The starting design was an 83-residue minibinder that laid its third and fourth helices across a largely helical, hydrophobic face of a DUF2059 domain-containing protein from Labrys. Nothing here was made or assayed, so all structures and binding effects are predictions.

Target sequence: MLRLRTACLGLAFAFIGVNSLHADDAGRLAQAKEIIVLARTTDNMRKLFPTFLSQMKPMLMRQGADEKTAVEFSKRFAERLDKDLDKFVDLAAQVYAREFSEEDLANLIAFYKSPTGQKMVEKQPVIAQFMATVGMRWGQQVGSEVMGEYLKERAGNKSATP

Starting binder: MTVEEAFARFRERYLEASDEAGQEIAAQLSPGQRALLFLRLVRVLFKEAAREVFGPDAEPFLFLIDIIFDEFEEEAEEEAEEE

Folding the sequences together gives this model.
């Protein structure tokens, strides 16, 4: 629930004149934005936009919108997706700057600039797909084992054949 | 009736697909309030769709959807104030 009335005002006043590292908040935000670029976060989000947009018109019409309204609102929303990615980066960078020290952010940048870091970014979708598959197979195997134990208990409790 | 009150009453109807109660509530709202109610309802719908389509990958989209709809609501509030 981060409305405009709260976030920007708090940043301006709290911290003038102290011997803290808060004067370097702009530096940490720049580091955080660099990490988001190096990790290809917004590039990967853009790849998903066509899939999501294809669902908006039928979804709005299922909820009772006429076709003209569904088309016009979907178009208005689509125009904002790319425009608001910059705002997304700004807000996500604030989370990084809050959660990580300047040293952590520097280490993350060095990692993402490395050949191994870039390979990890490139391979992340394949790894994520594999992990989802493994998790599904694991859940199916556990479910089969639990059902098998249940059925053995029922068979053991059944009266002996005549 | 406030937009928050209208949204609370619409959430049950929205899931059960009834227009009659919605029309009675909308008649009690100004044009600006109706626009804000529409935006709140569609925000919920779009976030649910993102979860269904993307599963665990939805989180960045949920955040982006909120950014976009916050701006839509701000624009609707500004237009209502210019009247």
């Amino acid at each position: 629930m981060l409305r405009l009335r709260t976030a920007c005002l708090g940043l301006a006043f709290a911290f003038i004149g102290v011997n803290s590292l808060h004067a370097d908040d702009a530096g940490r935000l720049a580091q955080a934005k660099e990490i988001i670029v190096l990790a290809r976060t917004t590039d990967n989000m853009r790849k998903l936009f066509p899939t999501f947009l294809s669902q908006m018109k039928p979804m709005l019409m299922r909820q009772g919108a006429d076709e003209k309204t569904a088309v016009e609102f979907s178009k208005r929303f689509a125009e904002r997706l790319d425009k608001d990615l910059d705002k997304f980066v700004d807000l996500a960078a604030q989370v990084y700057a809050r959660e990580f020290s300047e040293e952590d952010l520097a280490n993350l940048i060095a990692f993402y600039k490395s050949p191994t870091g870039q390979k990890m970014v490139e391979k992340q979708p394949v790894i994520a797909q594999f992990m989802a598959t493994v998790g599904m197979r694991w859940g199916q195997q556990v479910g089969s084992e639990v059902m098998g134990e249940y059925l053995k208990e029922r068979a053991g409790n059944k009266s002996a054949t005549p | 009736m406030t937009v928050e009150e209208a949204f609370a009453r619409f959430r049950e109807r929205y899931l059960e697909a009834s227009d009659e109660a919605g029309q009675e509530i909308a008649a009690q709202l100004s044009p600006g309030q109706r626009a804000l109610l529409f935006l709140r309802l569609v925000r919920v719908l779009f976030k649910e769709a993102a979860r269904e389509v993307f599963g665990p990958d939805a989180e960045p989209f949920l955040f982006l959807i909120d950014i976009i709809f916050d701006e839509f609501e701000e624009e609707a509030e500004e237009e209502a104030e210019e009247e």

Binder helix 3 set F46 among the target's F52, M56, M59, L60, F73 and F77. Helix 4 ran from the target's M45 and F88 toward its charged R76 and R80. Mutations below always refer to the binder.

## Variant 1: F72Q

Binder F72, in helix 4, lay against target F73, R76, F77 and R80. With glutamine there, predicted affinity was far lower. The binder could no longer be placed reliably, suggesting that it depended on the ring's fit against the phenylalanines and arginine stems.

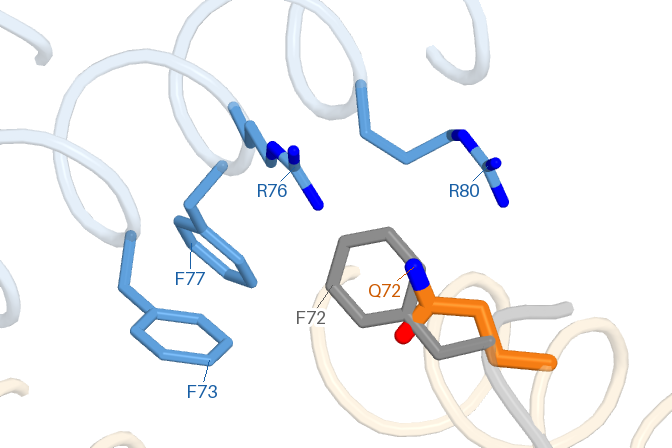
F72Q beside target F73, R76, F77 and R80, with the old side chain gray, the new one orange and target residues blue. The close-ups each come from a single predicted structure, whose polar contacts are dashed; a bond that most other predictions lack is treated as absent in the text.

## Variant 2: A49Q and D57N

In helix 3, A49 touched target M59, while D57 in helix 4 had no consistent partner. The pair gave a predicted gain and became the running best. Q49 reached target F52 and M59 and hydrogen-bonded to target Q55, whereas N57 only grazed target P125 and A128. Glutamine's length and polar tip offered a plausible explanation.

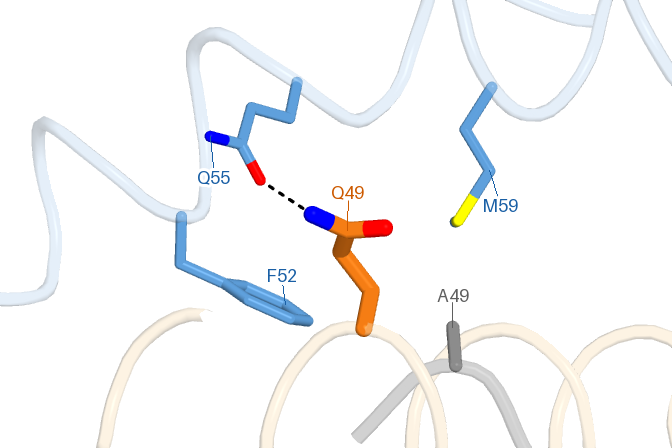
A49Q with target F52, Q55 and M59.

## Variant 3: N57D

This mutation restored aspartate where N57 had brushed target P125 and A128. Predicted affinity was essentially unchanged, and the running best kept N57. D57 merely skimmed target L48. Since this variant differed from the start only by A49Q, that mutation probably accounted for the earlier gain.

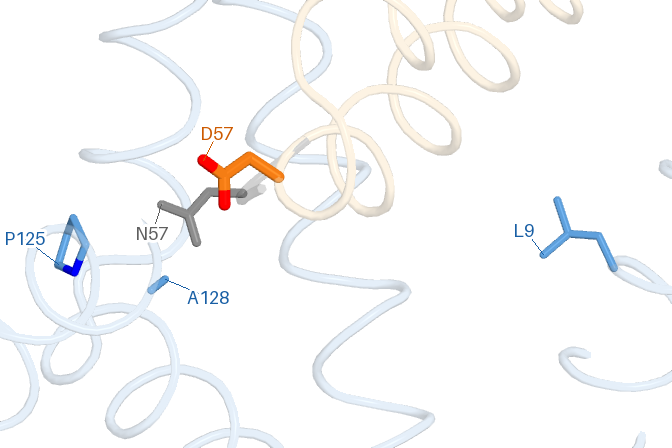
N57D with target L9, P125 and A128.

## Variant 4: I67G

Helix 4's I67 nestled against target D84, K87, F88 and L91. Glycine was computed to be strongly unfavorable. Those contacts vanished, the binder shifted, and its L64 left target F49. Glycine likely cost both buried surface and helix stability.

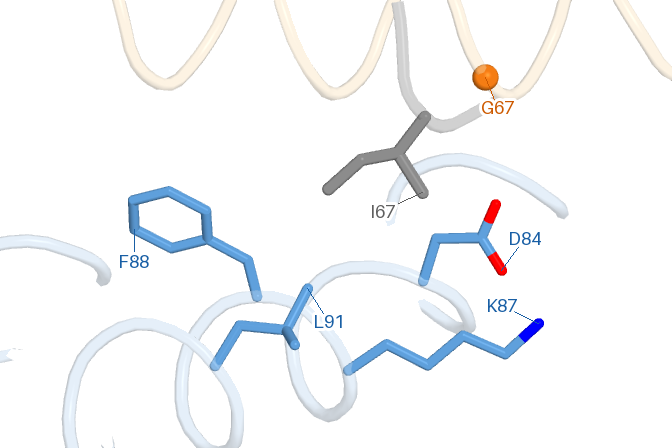
I67G with target D84, K87, F88 and L91.

## Variant 5: L45D and V53R

Both positions lay in helix 3, L45 against target M59 and Q63, and V53 against target T51. The variant ranked better, and both mutations were carried forward. D45 formed a salt bridge with target R62, R53 lightly met target T51 and Q55, and binder F38 and V42 picked up target Q63. Charge pairing may have helped, though neither mutation was tried alone.

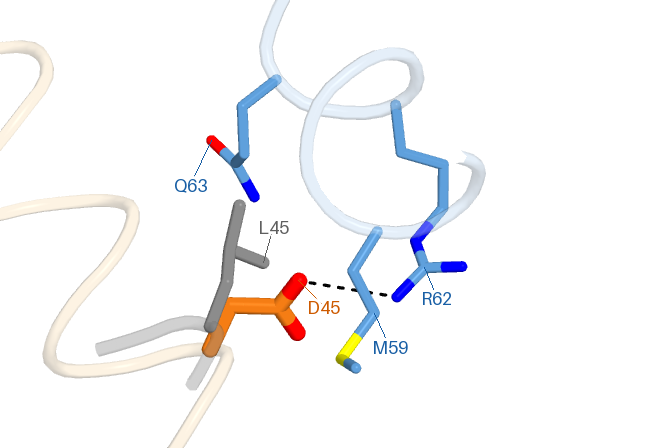
L45D with target M59, R62 and Q63.

## Variant 6: F46L and R53N

Binder F46 contacted target F52, M56, M59, L60, F73 and F77, while R53 skirted target T51 and Q55. Together the mutations produced a predicted loss. L46 fell short of target L60 and F73, and although N53 hydrogen-bonded to target Q55, the binder's D45 salt bridge disappeared. Leucine probably underfilled the pocket, but N53 may have contributed.

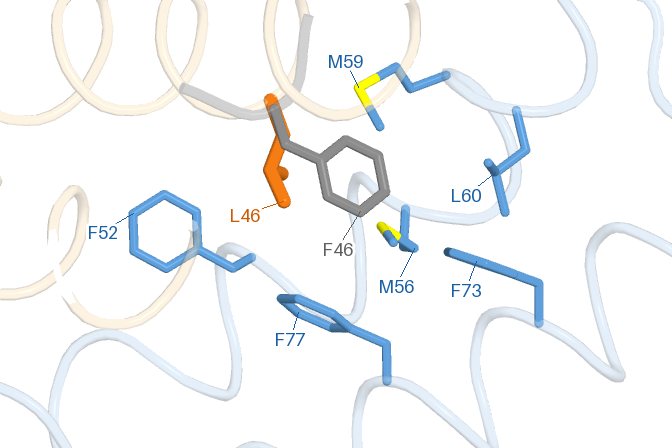
F46L with target F52, M56, M59, L60, F73 and F77.

## Variant 7: L41Q and F54M

On helix 3, L41 made glancing contact with target Q63, and F54 rested on target L48, T51 and F52. This variant ranked far worse than the running best. Q41 found no lasting partner, M54 lost target T51, and binder D45 parted from target R62. A flexible methionine may have been a poor substitute for the broad ring, though the two mutations were not separated.

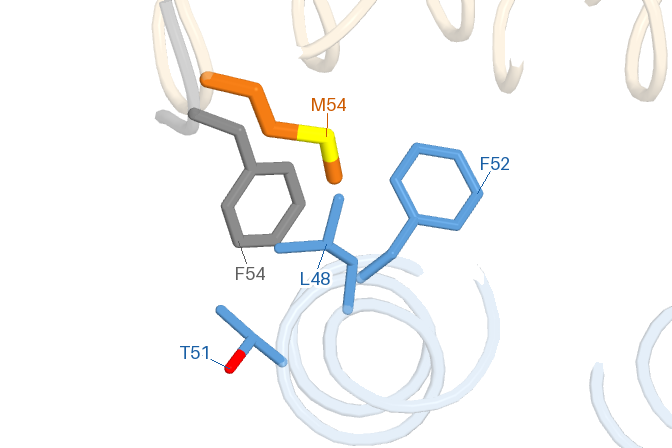
F54M with target L48, T51 and F52.

## Variant 8: Y14G

Y14, in a binder loop, only just reached target Q63. Predicted affinity was higher with glycine, making this the running best. G14 had no regular target contact, while binder F38 gained target F73. The contacts explain little here, but removing the ring may have let the loop and nearby helix settle.

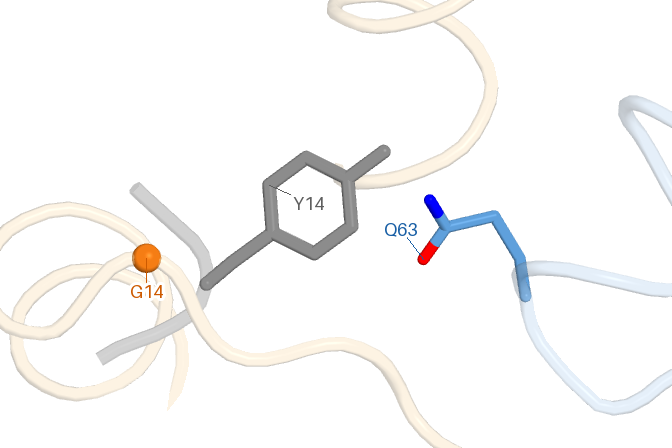
Y14G with target Q63.

## Variant 9: L41Q and E71Q

Binder L41 now leaned on target Q63, and E71 in helix 4 formed salt bridges with target R80 and K87, close to the target's like-charged D84. The combination was computed to be about neutral and was not kept. Q41 grazed target Q63, and Q71 lay along target R80. Relief of repulsion perhaps offset the lost bridges. The apparent tolerance of L41Q also pointed toward F54M as the costly mutation in variant 7.

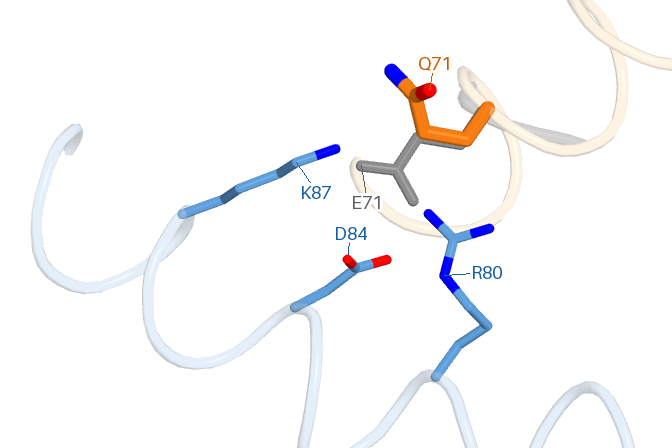
E71Q with target R80, D84 and K87.

## Variant 10: I67G

In the updated running best, I67 still met target D84, K87, F88 and L91. Glycine again brought a large predicted loss. G67 held none of those contacts, and new hydrogen bonds from binder A17 and S18 to target Q63 and R62 evidently could not compensate.

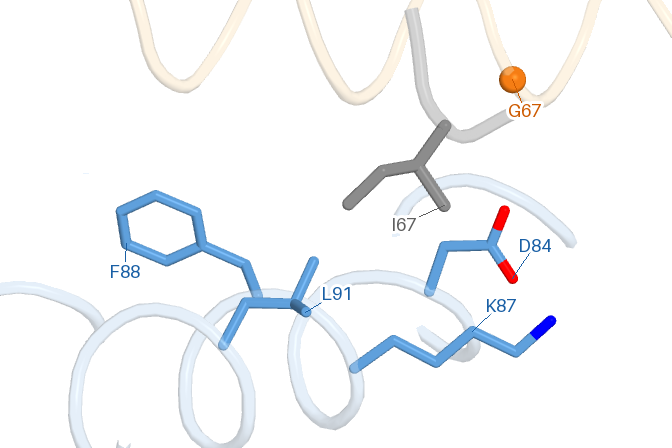
I67G with target D84, K87, F88 and L91.

## Variant 11: F54L and I67V

Binder F54 covered target L48, T51 and F52, and I67 spanned target D84, K87, F88 and L91. The pair ranked far worse. L54 retained only target L48, and V67 only target D84. Hydrophobic character without the original reach seemed insufficient, although either mutation could have dominated.

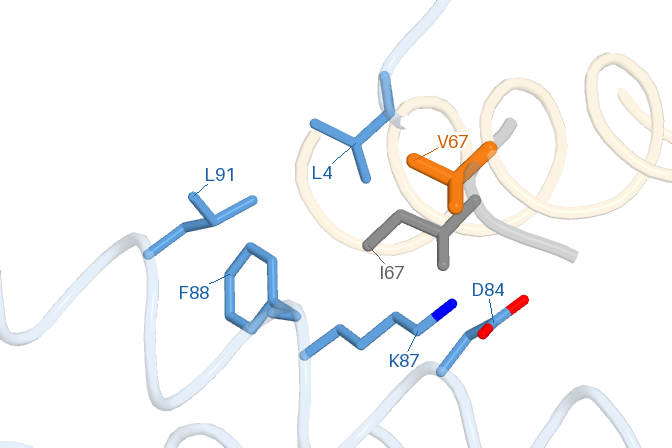
I67V with target D84, K87, F88 and L91.

## Variant 12: V42L and I68R

V42 in helix 3 touched target L60 and Q63, while I68 in helix 4 sat among target F77, R80, L81 and D84. Predicted affinity was much lower. L42 contacted target M56, M59, L60 and F73, and binder F46 lost target L60. R68 formed a salt bridge with target D84, but gave up target L81 and came near the target's positive R80 and K87. Repulsion, crowding by leucine, or both could explain the loss.

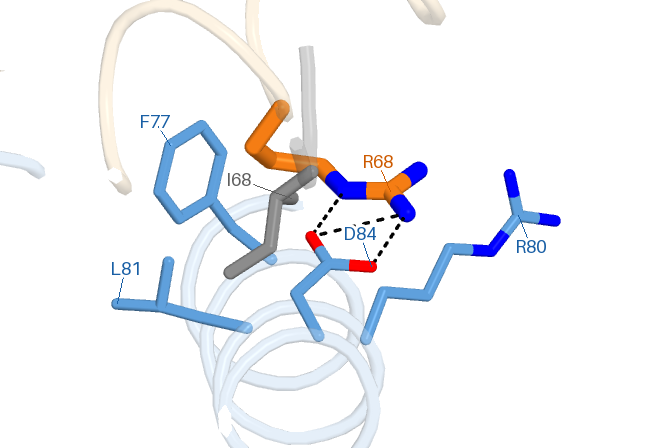
I68R with target F77, R80, L81 and D84.

## Variant 13: R53Y

Binder R53 lay against target T51. Tyrosine ranked about level, so arginine stayed. Y53 rested on target Q55 and hydrogen-bonded to it, and binder A17 and S18 bonded to target Q63 and R62, while the binder's D45 salt bridge was lost. Either these changes balanced or none mattered much.

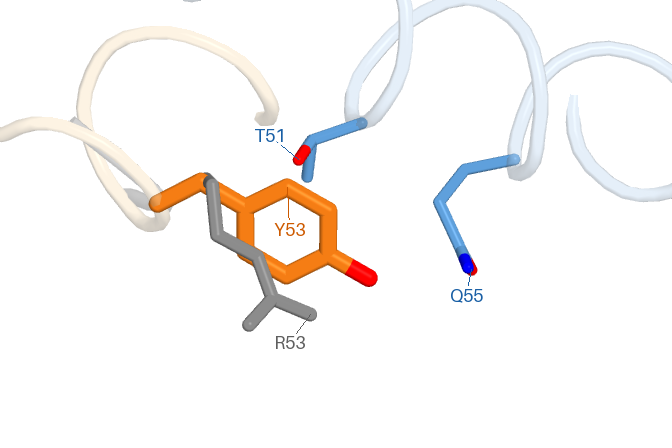
R53Y with target T51 and Q55.

## Variant 14: L39A and L41A

These helix 3 leucines contacted target F73 and Q63, respectively. Shortening both was computed to be unfavorable. A41 scarcely reached target Q63, and both A39 and binder F46 lost target F73. Given the earlier tolerance of L41Q, uncovering that target ring seemed the likelier cause, though L39A was not isolated.

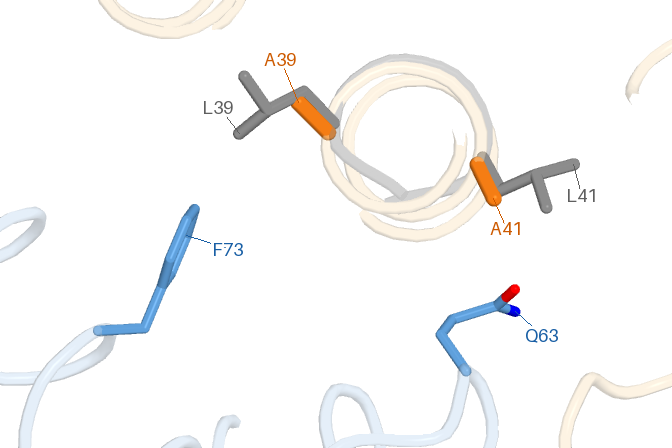
L39A and L41A with target Q63 and F73.

## Variant 15: F61E and L64K

In helix 4, F61 was surrounded by target M45, L48, F49, F52 and L81, and L64 by target M45, F49, D84 and L85. A large predicted loss followed. The binder moved, with E61 meeting target N44 and hydrogen-bonding to the target's M45 backbone, and K64 lying against target M45, L85 and F88. This oily patch probably could not repay the cost of stripping water from charged groups.

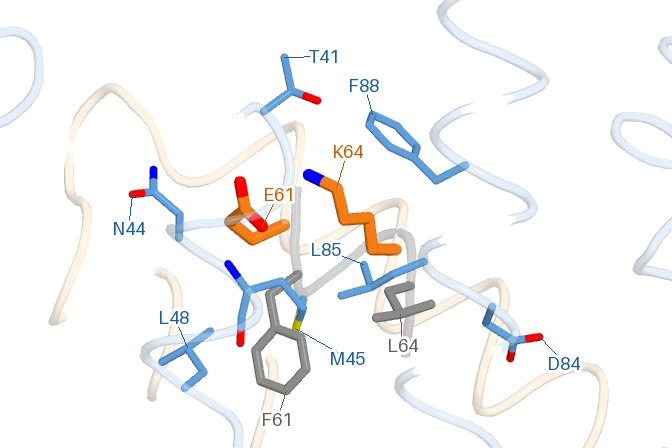
F61E and L64K with target T41, N44, M45, L48, D84, L85 and F88.

## Variant 16: E71D

Binder E71 paired with target R80 and K87, beside target D84. Aspartate left predicted affinity about the same and was not adopted. D71 preserved both bridges and the nearby like charge, which likely explains the indifference, although binder E75 lost its bridge to target R80.

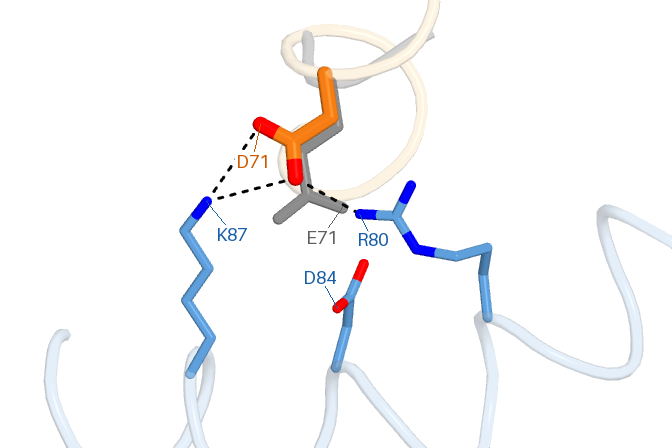
E71D with target R80, D84 and K87.

## The overall best

Variant 8 was the overall best, carrying Y14G, L45D, A49Q, V53R and D57N. It ranked far better than the start, and its interface was predicted with confidence.

Final binder: MTVEEAFARFRERGLEASDEAGQEIAAQLSPGQRALLFLRLVRVDFKEQARERFGPNAEPFLFLIDIIFDEFEEEAEEEAEEE

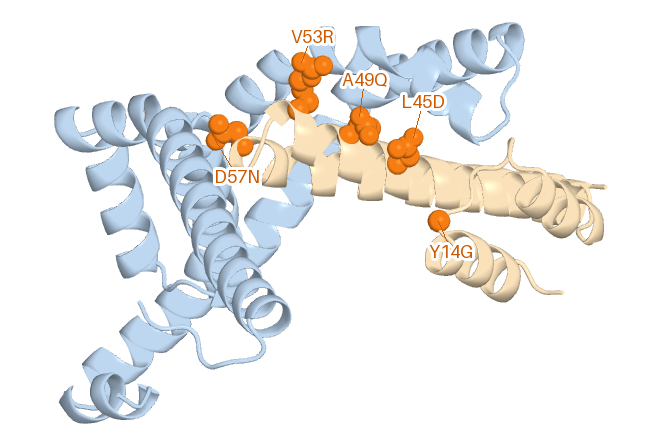
The final complex, with the target pale blue, the binder pale orange and side chains that differ from the start as orange spheres.

## What this target wants

The predictions favored a well-filled hydrophobic interface on binder helices 3 and 4. Single mutations made the clearest case, for an aromatic ring at binder position 72 beside target F73 and F77, and a substantial aliphatic side chain at 67 beside target F88 and L91. With less certainty, paired mutations supported the binder's phenylalanines at 46, 54 and 61 and its aliphatic L39, V42, L64 and I68.

The predicted gains came around that core, from glutamine at binder position 49 near target Q55 and M59, glycine at loop position 14, and aspartate at 45 facing target R62, introduced together with arginine at 53. Binder positions 41, 53, 57 and 71 each tolerated an alternative. The predictions argued against shrinking the core side chains or making them polar or charged, even where a new hydrogen bond or salt bridge appeared in return.